# Minibinder variants against a YCII-related domain-containing protein

The target was a YCII-related domain-containing protein from Actinomycetes.

Target sequence, possibly a single domain: MDAAEKCLFNRLMMQHTMIVSFDQPIPDSDLDAYLKDVENLMTGSGHVRTFSARRHIRVAGDDHAPVFVATAVVQLGLADLAALNAAFAMPETFELIGRWQARHPYKVVWVNHEPLG

Starting binder: QDKDWELIAEMVYSAEDLGDDDYTKVRSAYYRKNGIVAGVVTLYDKDGNQIITIYYFDKNGDLVDKKTIRRKKKQ

The predicted pose of the binder on its target:
């Protein structure tokens, strides 16, 4: 199977992008642990084809943001909506959310969209 | 300062999206009270019966209790 055929078999139909904002500043090591937990869960699930996460890059303008400044962005690549729903219906996902909501309250804004390339 | 359980997240999924023929719907809801988080997951089977699992997490994120309740379909 050549590279072009493999790309077609692995083509993503959608992405789920999460903007994660912890209610209070948290230690860098705790943010590392959170993002690692999410990565391990999603990449090990069998439902998620790609995973990317990046921290907010602090700039001087952050002190004047008109709404809020988020903590991190997480992006899941999935074959379709069924895969997304399966990933978020796992008991392990419920447990991860419960653990981190209890340890460090946070909010998430998300969007499901076509791949951004 | 003494508040009841506050709903902080809720999601509902259909069985067709989950690939599980024994269940038609899954609901999850997360509540917070005094630093404790309760995650309530309800599975609905094809006959309308419910399996409810409640996970309790302390403020350190540790799972400190887990309960399962089964309810038969109401007429």
């Amino acid at each position: 199977m050549d590279a072009a055929e493999k790309c077609l078999f692995n083509r993503l139909m959608m992405q789920h992008t999460m903007i994660v904002s912890f209610d209070q500043p948290i230690p860098d090591s705790d943010l590392d642990a959170y993002l690692k937990d999410v990565e391990n869960l999603m990449t090990g699930s069998g439902h998620v084809r790609t995973f990317s996460a990046r921290r907010h890059i602090r700039v001087a303008g952050d002190d004047h943001a008109p709404v809020f400044v988020a903590t991190a962005v997480v992006q899941l690549g999935l074959a379709d909506l069924a895969a997304l729903n399966a990933a978020f219906a796992m008991p392990e996902t419920f447990e991860l959310i419960g653990r981190w909501q209890a340890r460090h309250p946070y909010k998430v804004v998300w969007v499901n969209h076509e791949p951004l390339g | 300062q003494d508040k009841d359980w506050e709903l902080i997240a809720e999601m509902v999924y259909s069985a067709e999206d989950l690939g599980d023929d024994d269940y038609t719907k899954v609901r999850s809801a997360y509540y917070r009270k005094n630093g404790i988080v309760a995650g309530v997951v309800t599975l609905y089977d094809k006959d309308g019966n419910q399996i409810i699992t409640i996970y309790y997490f302390d403020k350190n994120g540790d799972l400190v209790d887990k309960k399962t309740i089964r309810r038969k379909k109401k007429q």

All structures were computed, and each mutation's effect on binding was inferred from those predictions rather than measured.

## Y30K

With Y30K applied, predicted binding was greatly reduced. On strand 2 of the binder, Tyr30 had lain against target Phe94, Ile97 and Gly98 and hydrogen-bonded to the Phe94 backbone. The lysine variant could not be placed reliably on the target. A flexible, charged side chain was probably a poor cover for this nonpolar stretch of helix. The starting sequence remained the working design.

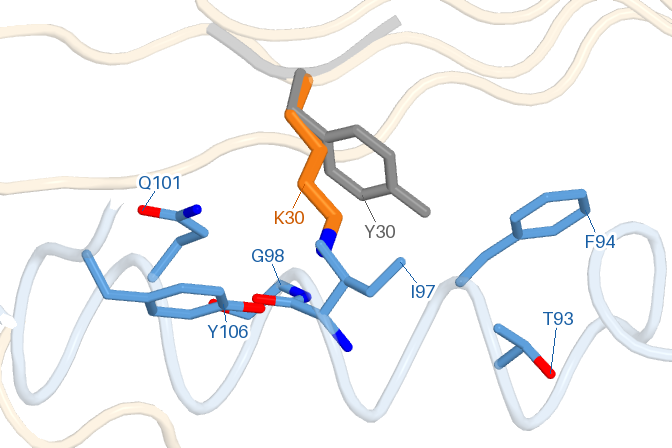
Y30K laid onto the earlier pose, with the old side chain gray, the new one orange, and target residues including Phe94, Ile97 and Gly98 blue. Each close-up shows one of several predicted models, with close polar atoms joined by dashes; the text counts only contacts that most of the models share.

## G39F

After G39F, the complex was predicted to form less readily. Binder Gly39, on strand 3, had made no consistent target contact, and with phenylalanine there the binding arrangement became uncertain. A rigid ring may have been too bulky for the space available. The mutation was dropped.

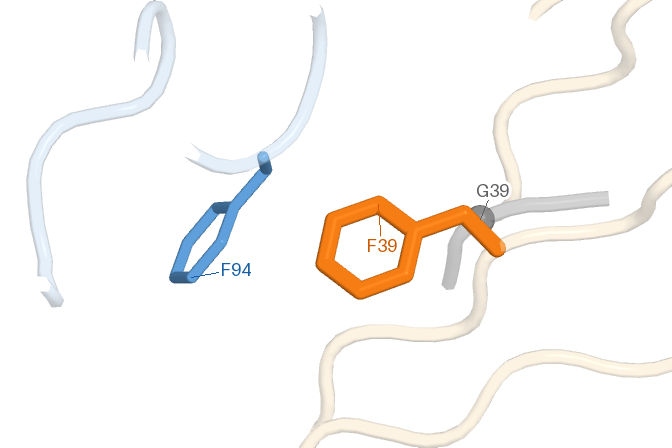
G39F beside target Phe94.

## A9M

With A9M in place, the binder outperformed the working design in the prediction. Ala9, on strand 1, had made no lasting contact, whereas methionine reached target Ile97. The longer nonpolar side chain probably buried hydrophobic surface beyond the reach of a methyl group. A9M was carried forward.

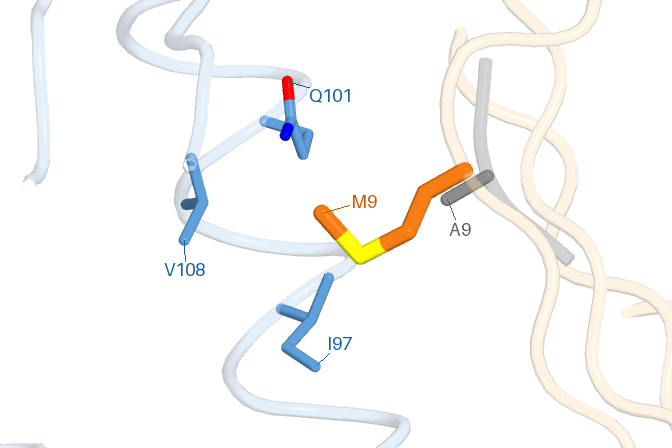
A9M with target Ile97, Gln101 and Val108.

## Y30L and G39L

When Y30L and G39L were introduced together, the computed verdict was improvement. Binder Leu30 gave up the tyrosine's hydrogen bond but still met target Phe94, Ile97 and Gly98, while Leu39 added contacts with target Phe94 and Glu95. Binder Met9 and Met11 also joined in around Phe94, and Met11 reached target Trp110. Binder Tyr13, Leu18 and Val41 lost touch with target Asn85, Ala89 and Phe94, respectively.

Aliphatic packing around Phe94 plausibly outweighed those losses, although neither leucine could be credited alone. Both were kept.

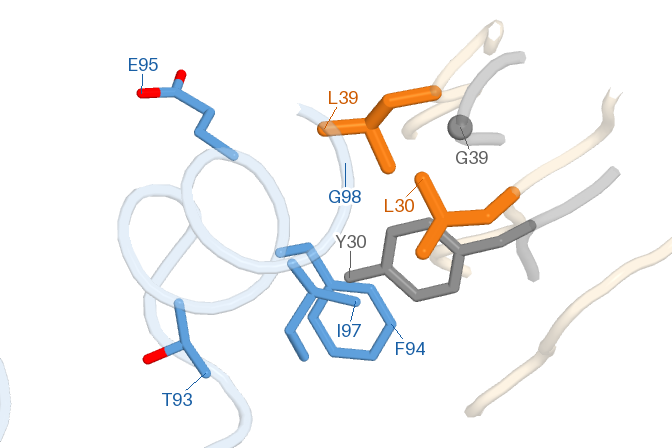
Y30L and G39L with target Phe94, Glu95, Ile97 and Gly98.

## K25Y and S28E

Relative to the working design, the predicted outcome for K25Y with S28E was a loss. Both lay on binder strand 2. Position 25 held no stable target contact before or after, and Glu28 touched target Phe94 as serine had. Binder Met11 lost target Trp110, but the contacts offered no clear explanation. Neither mutation was retained.

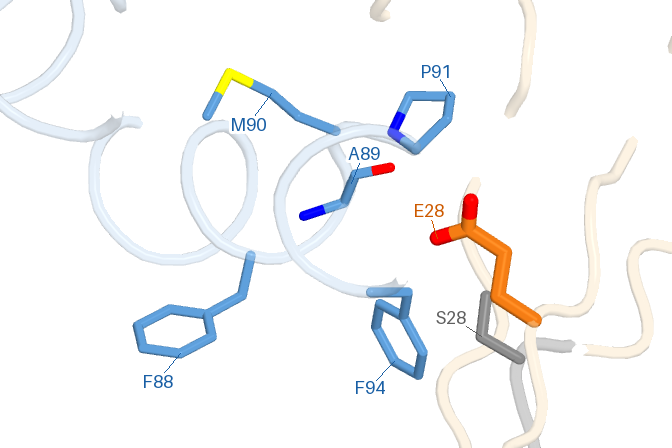
S28E with target Ala89, Pro91 and Phe94.

## M11L

The M11L variant was predicted to bind worse. On binder strand 1, Met11 had touched target Phe94 and Trp110; leucine kept Phe94 but exchanged Trp110 for Phe88. Since both side chains are nonpolar, shape was the likelier cause, with unbranched methionine perhaps fitting more easily among the rings. Met11 stayed.

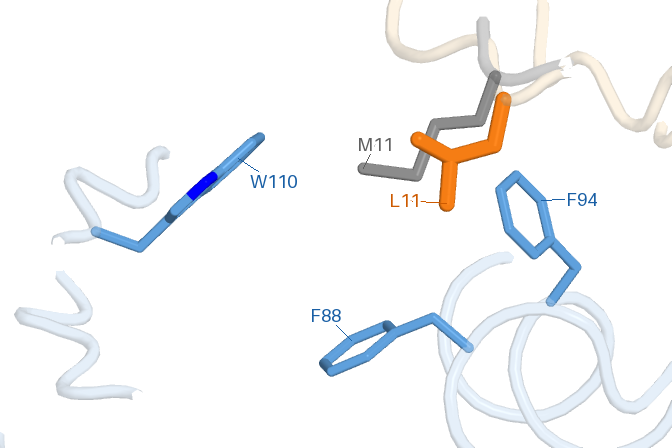
M11L with target Phe88, Phe94 and Trp110.

## S28W and R32D

With S28W and R32D applied, modelled binding fell sharply. Binder Ser28 had touched target Phe94, while Arg32, also on strand 2, had hydrogen-bonded to the side chain and backbone of target Gln101 and rested against Pro105. The variant gave no trustworthy arrangement. Aspartate lacks arginine's reach and hydrogen-bond donors, which could explain the decline, though the bulky tryptophan may have contributed. Both were discarded.

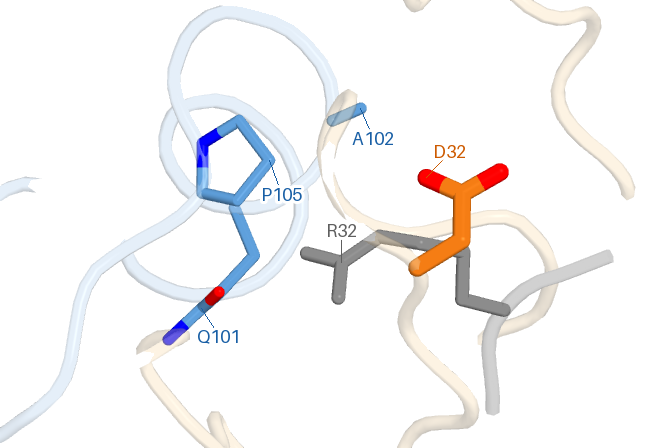
R32D laid onto the earlier pose, with target Gln101, Ala102 and Pro105.

## Y13F

Once the binder carried Y13F, the complex was expected to form more readily. On strand 1, Phe13 kept the tyrosine's contacts with target Phe88 and Ala89 and added Phe94. Binder Met11 switched from target Trp110 to Phe88. Removing the hydroxyl probably let the ring settle into this nonpolar patch without the cost of burying a polar group. Y13F joined the working design.

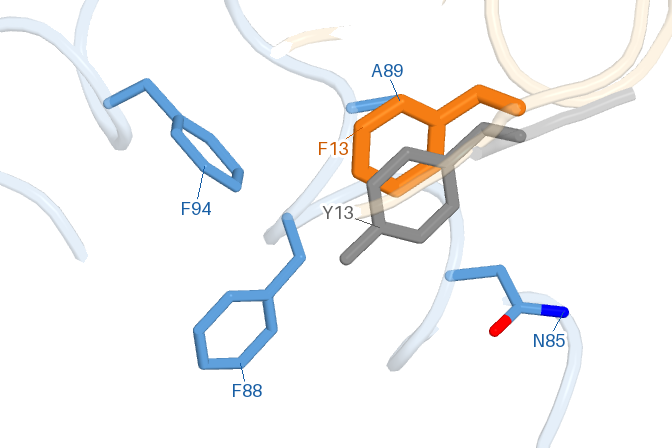
Y13F with target Asn85, Phe88, Ala89 and Phe94.

## R32P and D58E

With R32P and D58E in place, the binder fell far short of the working design in the prediction. Asp58, in a binder loop, had only grazed target Ala102, whereas Arg32 had supplied the hydrogen bonds to target Gln101. No dependable complex emerged. Proline cannot donate those bonds and tends to disrupt strands, making it the likelier cause, though it was not tested alone. The pair was set aside.

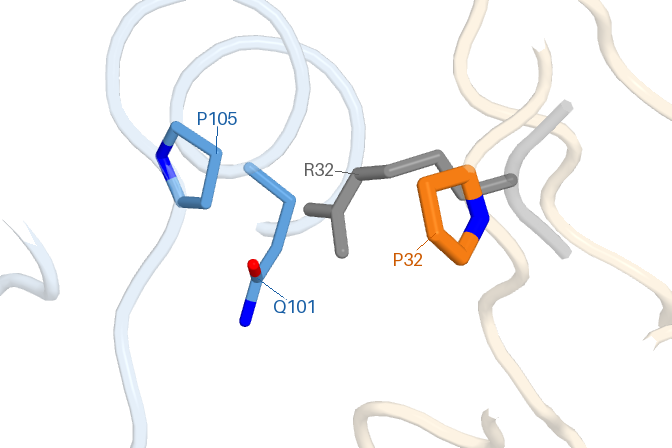
R32P with target Gln101 and Pro105.

## I8A and L39Y

When I8A and L39Y were introduced, the computed verdict was severe impairment. Shortening binder Ile8, on strand 1, removed a marginal contact with target Gln101. Binder Tyr39 still met target Phe94 but traded Glu95 for Ile97. Binder Met9, Met11 and Ser28 all lost Phe94, while binder Asp17, Leu30 and Val41 gained target Ala82, Gln101 and Phe94, respectively.

Together with G39F, this suggested that an aromatic ring at position 39 crowded the interface, although I8A may have shared the blame. Neither mutation was kept.

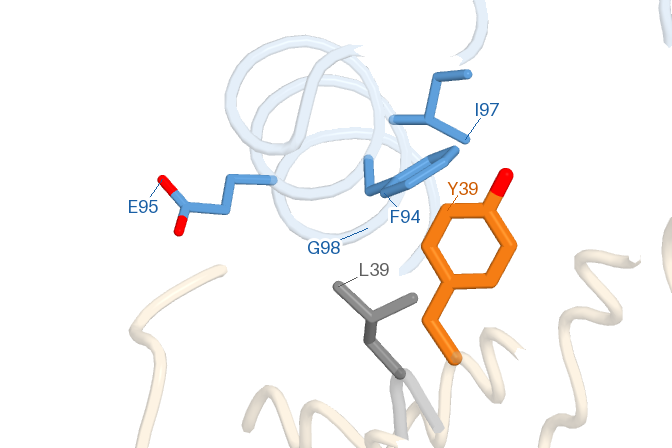
L39Y with target Phe94, Glu95, Ile97 and Gly98.

## M9F

Against the working design, the predicted outcome for M9F was a wash. Binder Met9 had touched target Phe94 and Ile97, and phenylalanine touched Phe94 and Trp110. One hydrophobic contact apparently made up for another, suggesting that nonpolar reach mattered more here than exact shape. Met9 was retained.

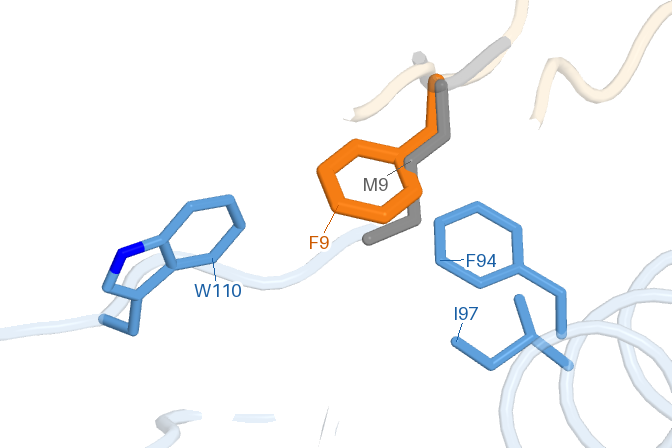
M9F with target Phe94, Ile97 and Trp110.

## D65V

The D65V variant was predicted to bind about as well as the working design. Neither side chain at this site on binder strand 5 consistently engaged the target. Binder Met11 regained target Trp110 and binder Phe13 lost target Phe94, with no evident net effect. Asp65 stayed.

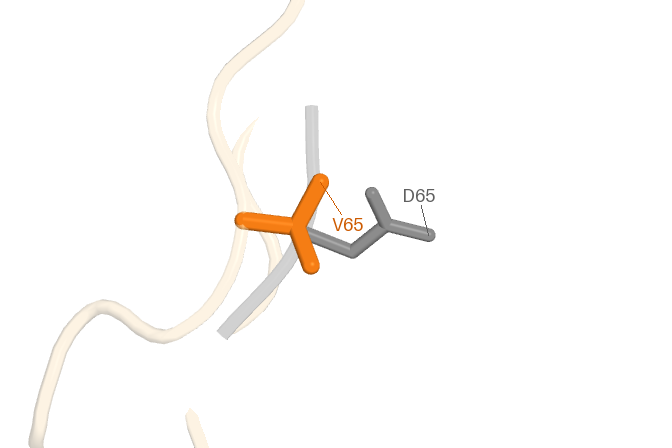
D65V, with no target residue near enough to be drawn.

## F13K and F57S

With F13K and F57S applied, expected binding was much weaker. Binder Phe13 had covered target Phe88, Ala89 and Phe94, and binder Phe57, on strand 4, had lain against target Gly98 and Arg99. The variant's position on the target was unresolved. Replacing one ring with a charge and the other with a small polar group probably removed packing at both sites, but their shares could not be separated. Both phenylalanines stayed.

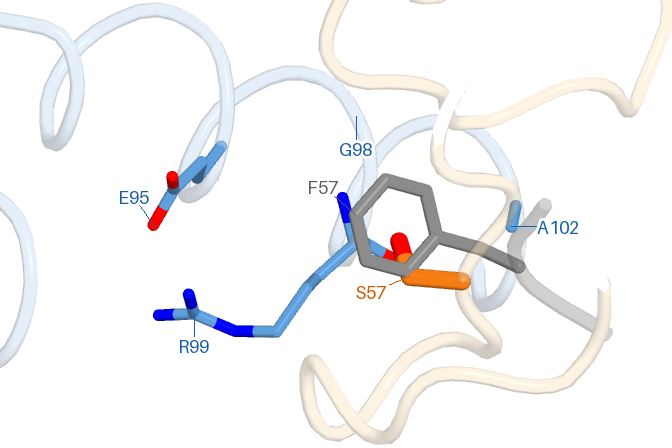
F57S laid onto the earlier pose, with target Glu95, Gly98, Arg99 and Ala102.

## S28Y and V41R

After S28Y and V41R, the complex was predicted to form more readily. Binder Ser28 had touched only target Phe94; tyrosine extended to Ala89 and Pro91 as well and hydrogen-bonded to the Ala89 backbone. On binder strand 3, Arg41 reached target Pro91, where valine had lacked a persistent contact. Binder Met11 lost target Phe88, and binder Leu30 lost target Phe94 and Gly98.

The longer side chains may have helped by covering the surface around Pro91, since both a ring and arginine's methylene groups can lie against proline. The mutations were carried forward as a pair.

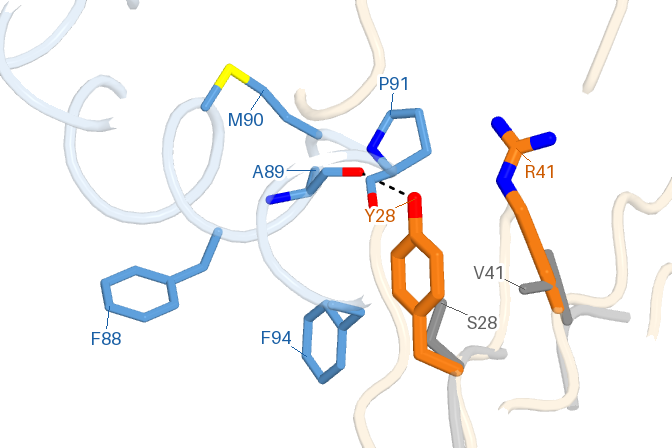
S28Y and V41R with target Ala89, Pro91 and Phe94.

## Y28E

With Y28E in place, the binder matched the working design in predicted binding. Glutamate kept target Phe94 but lost Ala89, Pro91 and the hydrogen bond, while binder Leu30 recovered target Phe94 and Gly98. The tyrosine's extra contacts therefore seemed dispensable: either the repacking compensated, or binder Arg41 had supplied much of the preceding gain. Tyr28 remained in the working design.

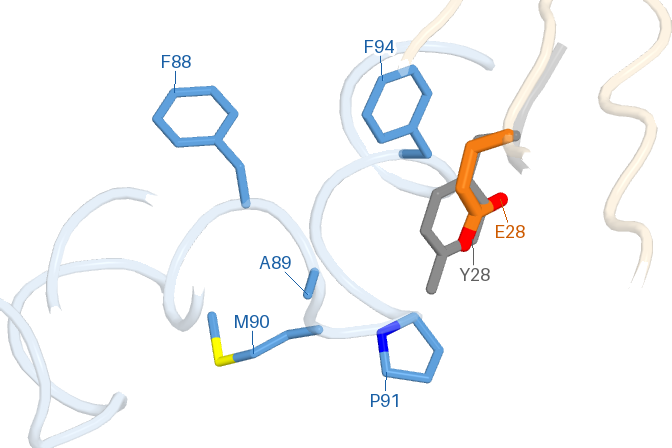
Y28E with target Ala89, Pro91 and Phe94.

## K59A

When K59A was introduced, the computed verdict was essentially no change. Lys59, in a binder loop, had only brushed target Ala102 and Arg103, and alanine did the same. The long, charged side chain apparently contributed little at this edge of the interface. Lys59 stayed.

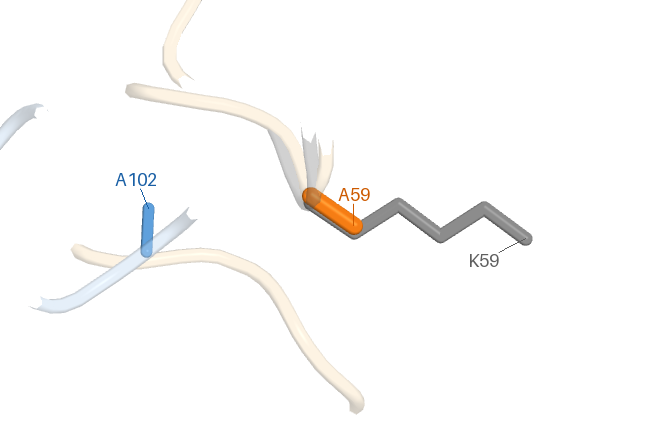
K59A beside target Ala102.

## F13Y and Y28E

Compared with the working design, the predicted outcome for F13Y with Y28E was a loss. Binder Glu28 and Leu30 behaved as with Y28E alone, and Tyr13 touched the same target residues as phenylalanine: Phe88, Ala89 and Phe94. Because Y28E by itself had been about neutral, the comparison pointed to the restored hydroxyl at position 13. Its polarity was probably unfavorable there even with the same neighbors, consistent with Y13F. The pair was not adopted.

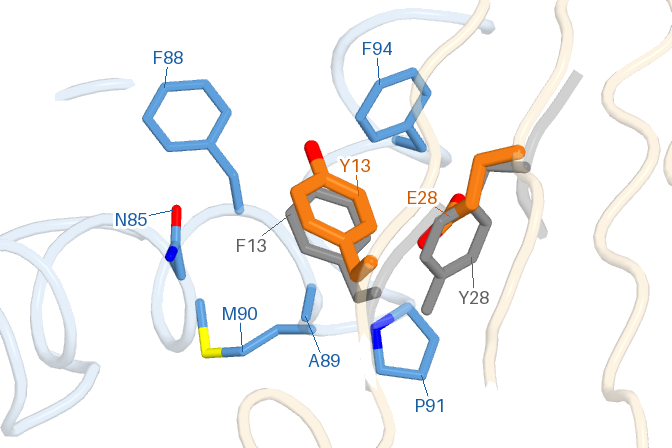
F13Y and Y28E with target Phe88, Ala89, Pro91 and Phe94.

## The final design

The best design in the series carried A9M, Y13F, S28Y, Y30L, G39L and V41R. It was predicted to bind far better than the starting sequence, with a confidently modelled interface.

Final binder: QDKDWELIMEMVFSAEDLGDDDYTKVRYALYRKNGIVALVRTLYDKDGNQIITIYYFDKNGDLVDKKTIRRKKKQ

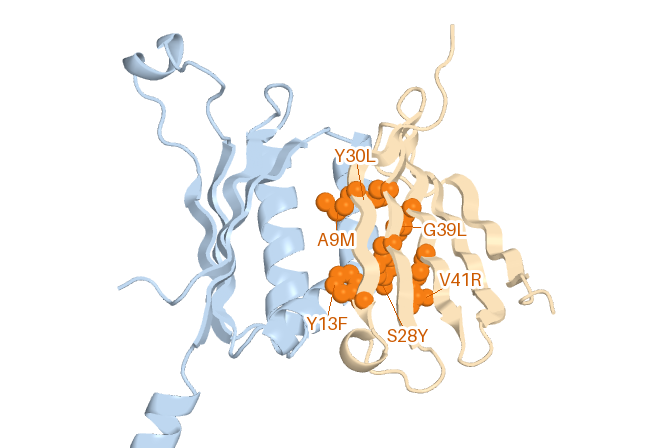
The whole final complex, with the target pale blue, the binder pale orange, and the side chains that differ from the start as orange spheres.

## What the predictions favored

The predictions favored a largely nonpolar sheet face around target Phe94 and Ile97. On the binder, this meant methionine or phenylalanine at position 9, methionine over leucine at 11, phenylalanine over tyrosine at 13, and the leucine pair at 30 and 39. Around that core, binder Arg32 hydrogen-bonded to target Gln101, binder Phe57 covered target Gly98 and Arg99, and binder Tyr28 and Arg41 reached target Pro91. With Arg41 present, position 28 also tolerated glutamate.

The changes to avoid were lysine at 30, an aromatic ring at 39 and added polarity at 13. Replacing Arg32 or Phe57 also looked costly, although each was changed only alongside another mutation. The substitutions at peripheral positions 59 and 65 made little difference to predicted binding.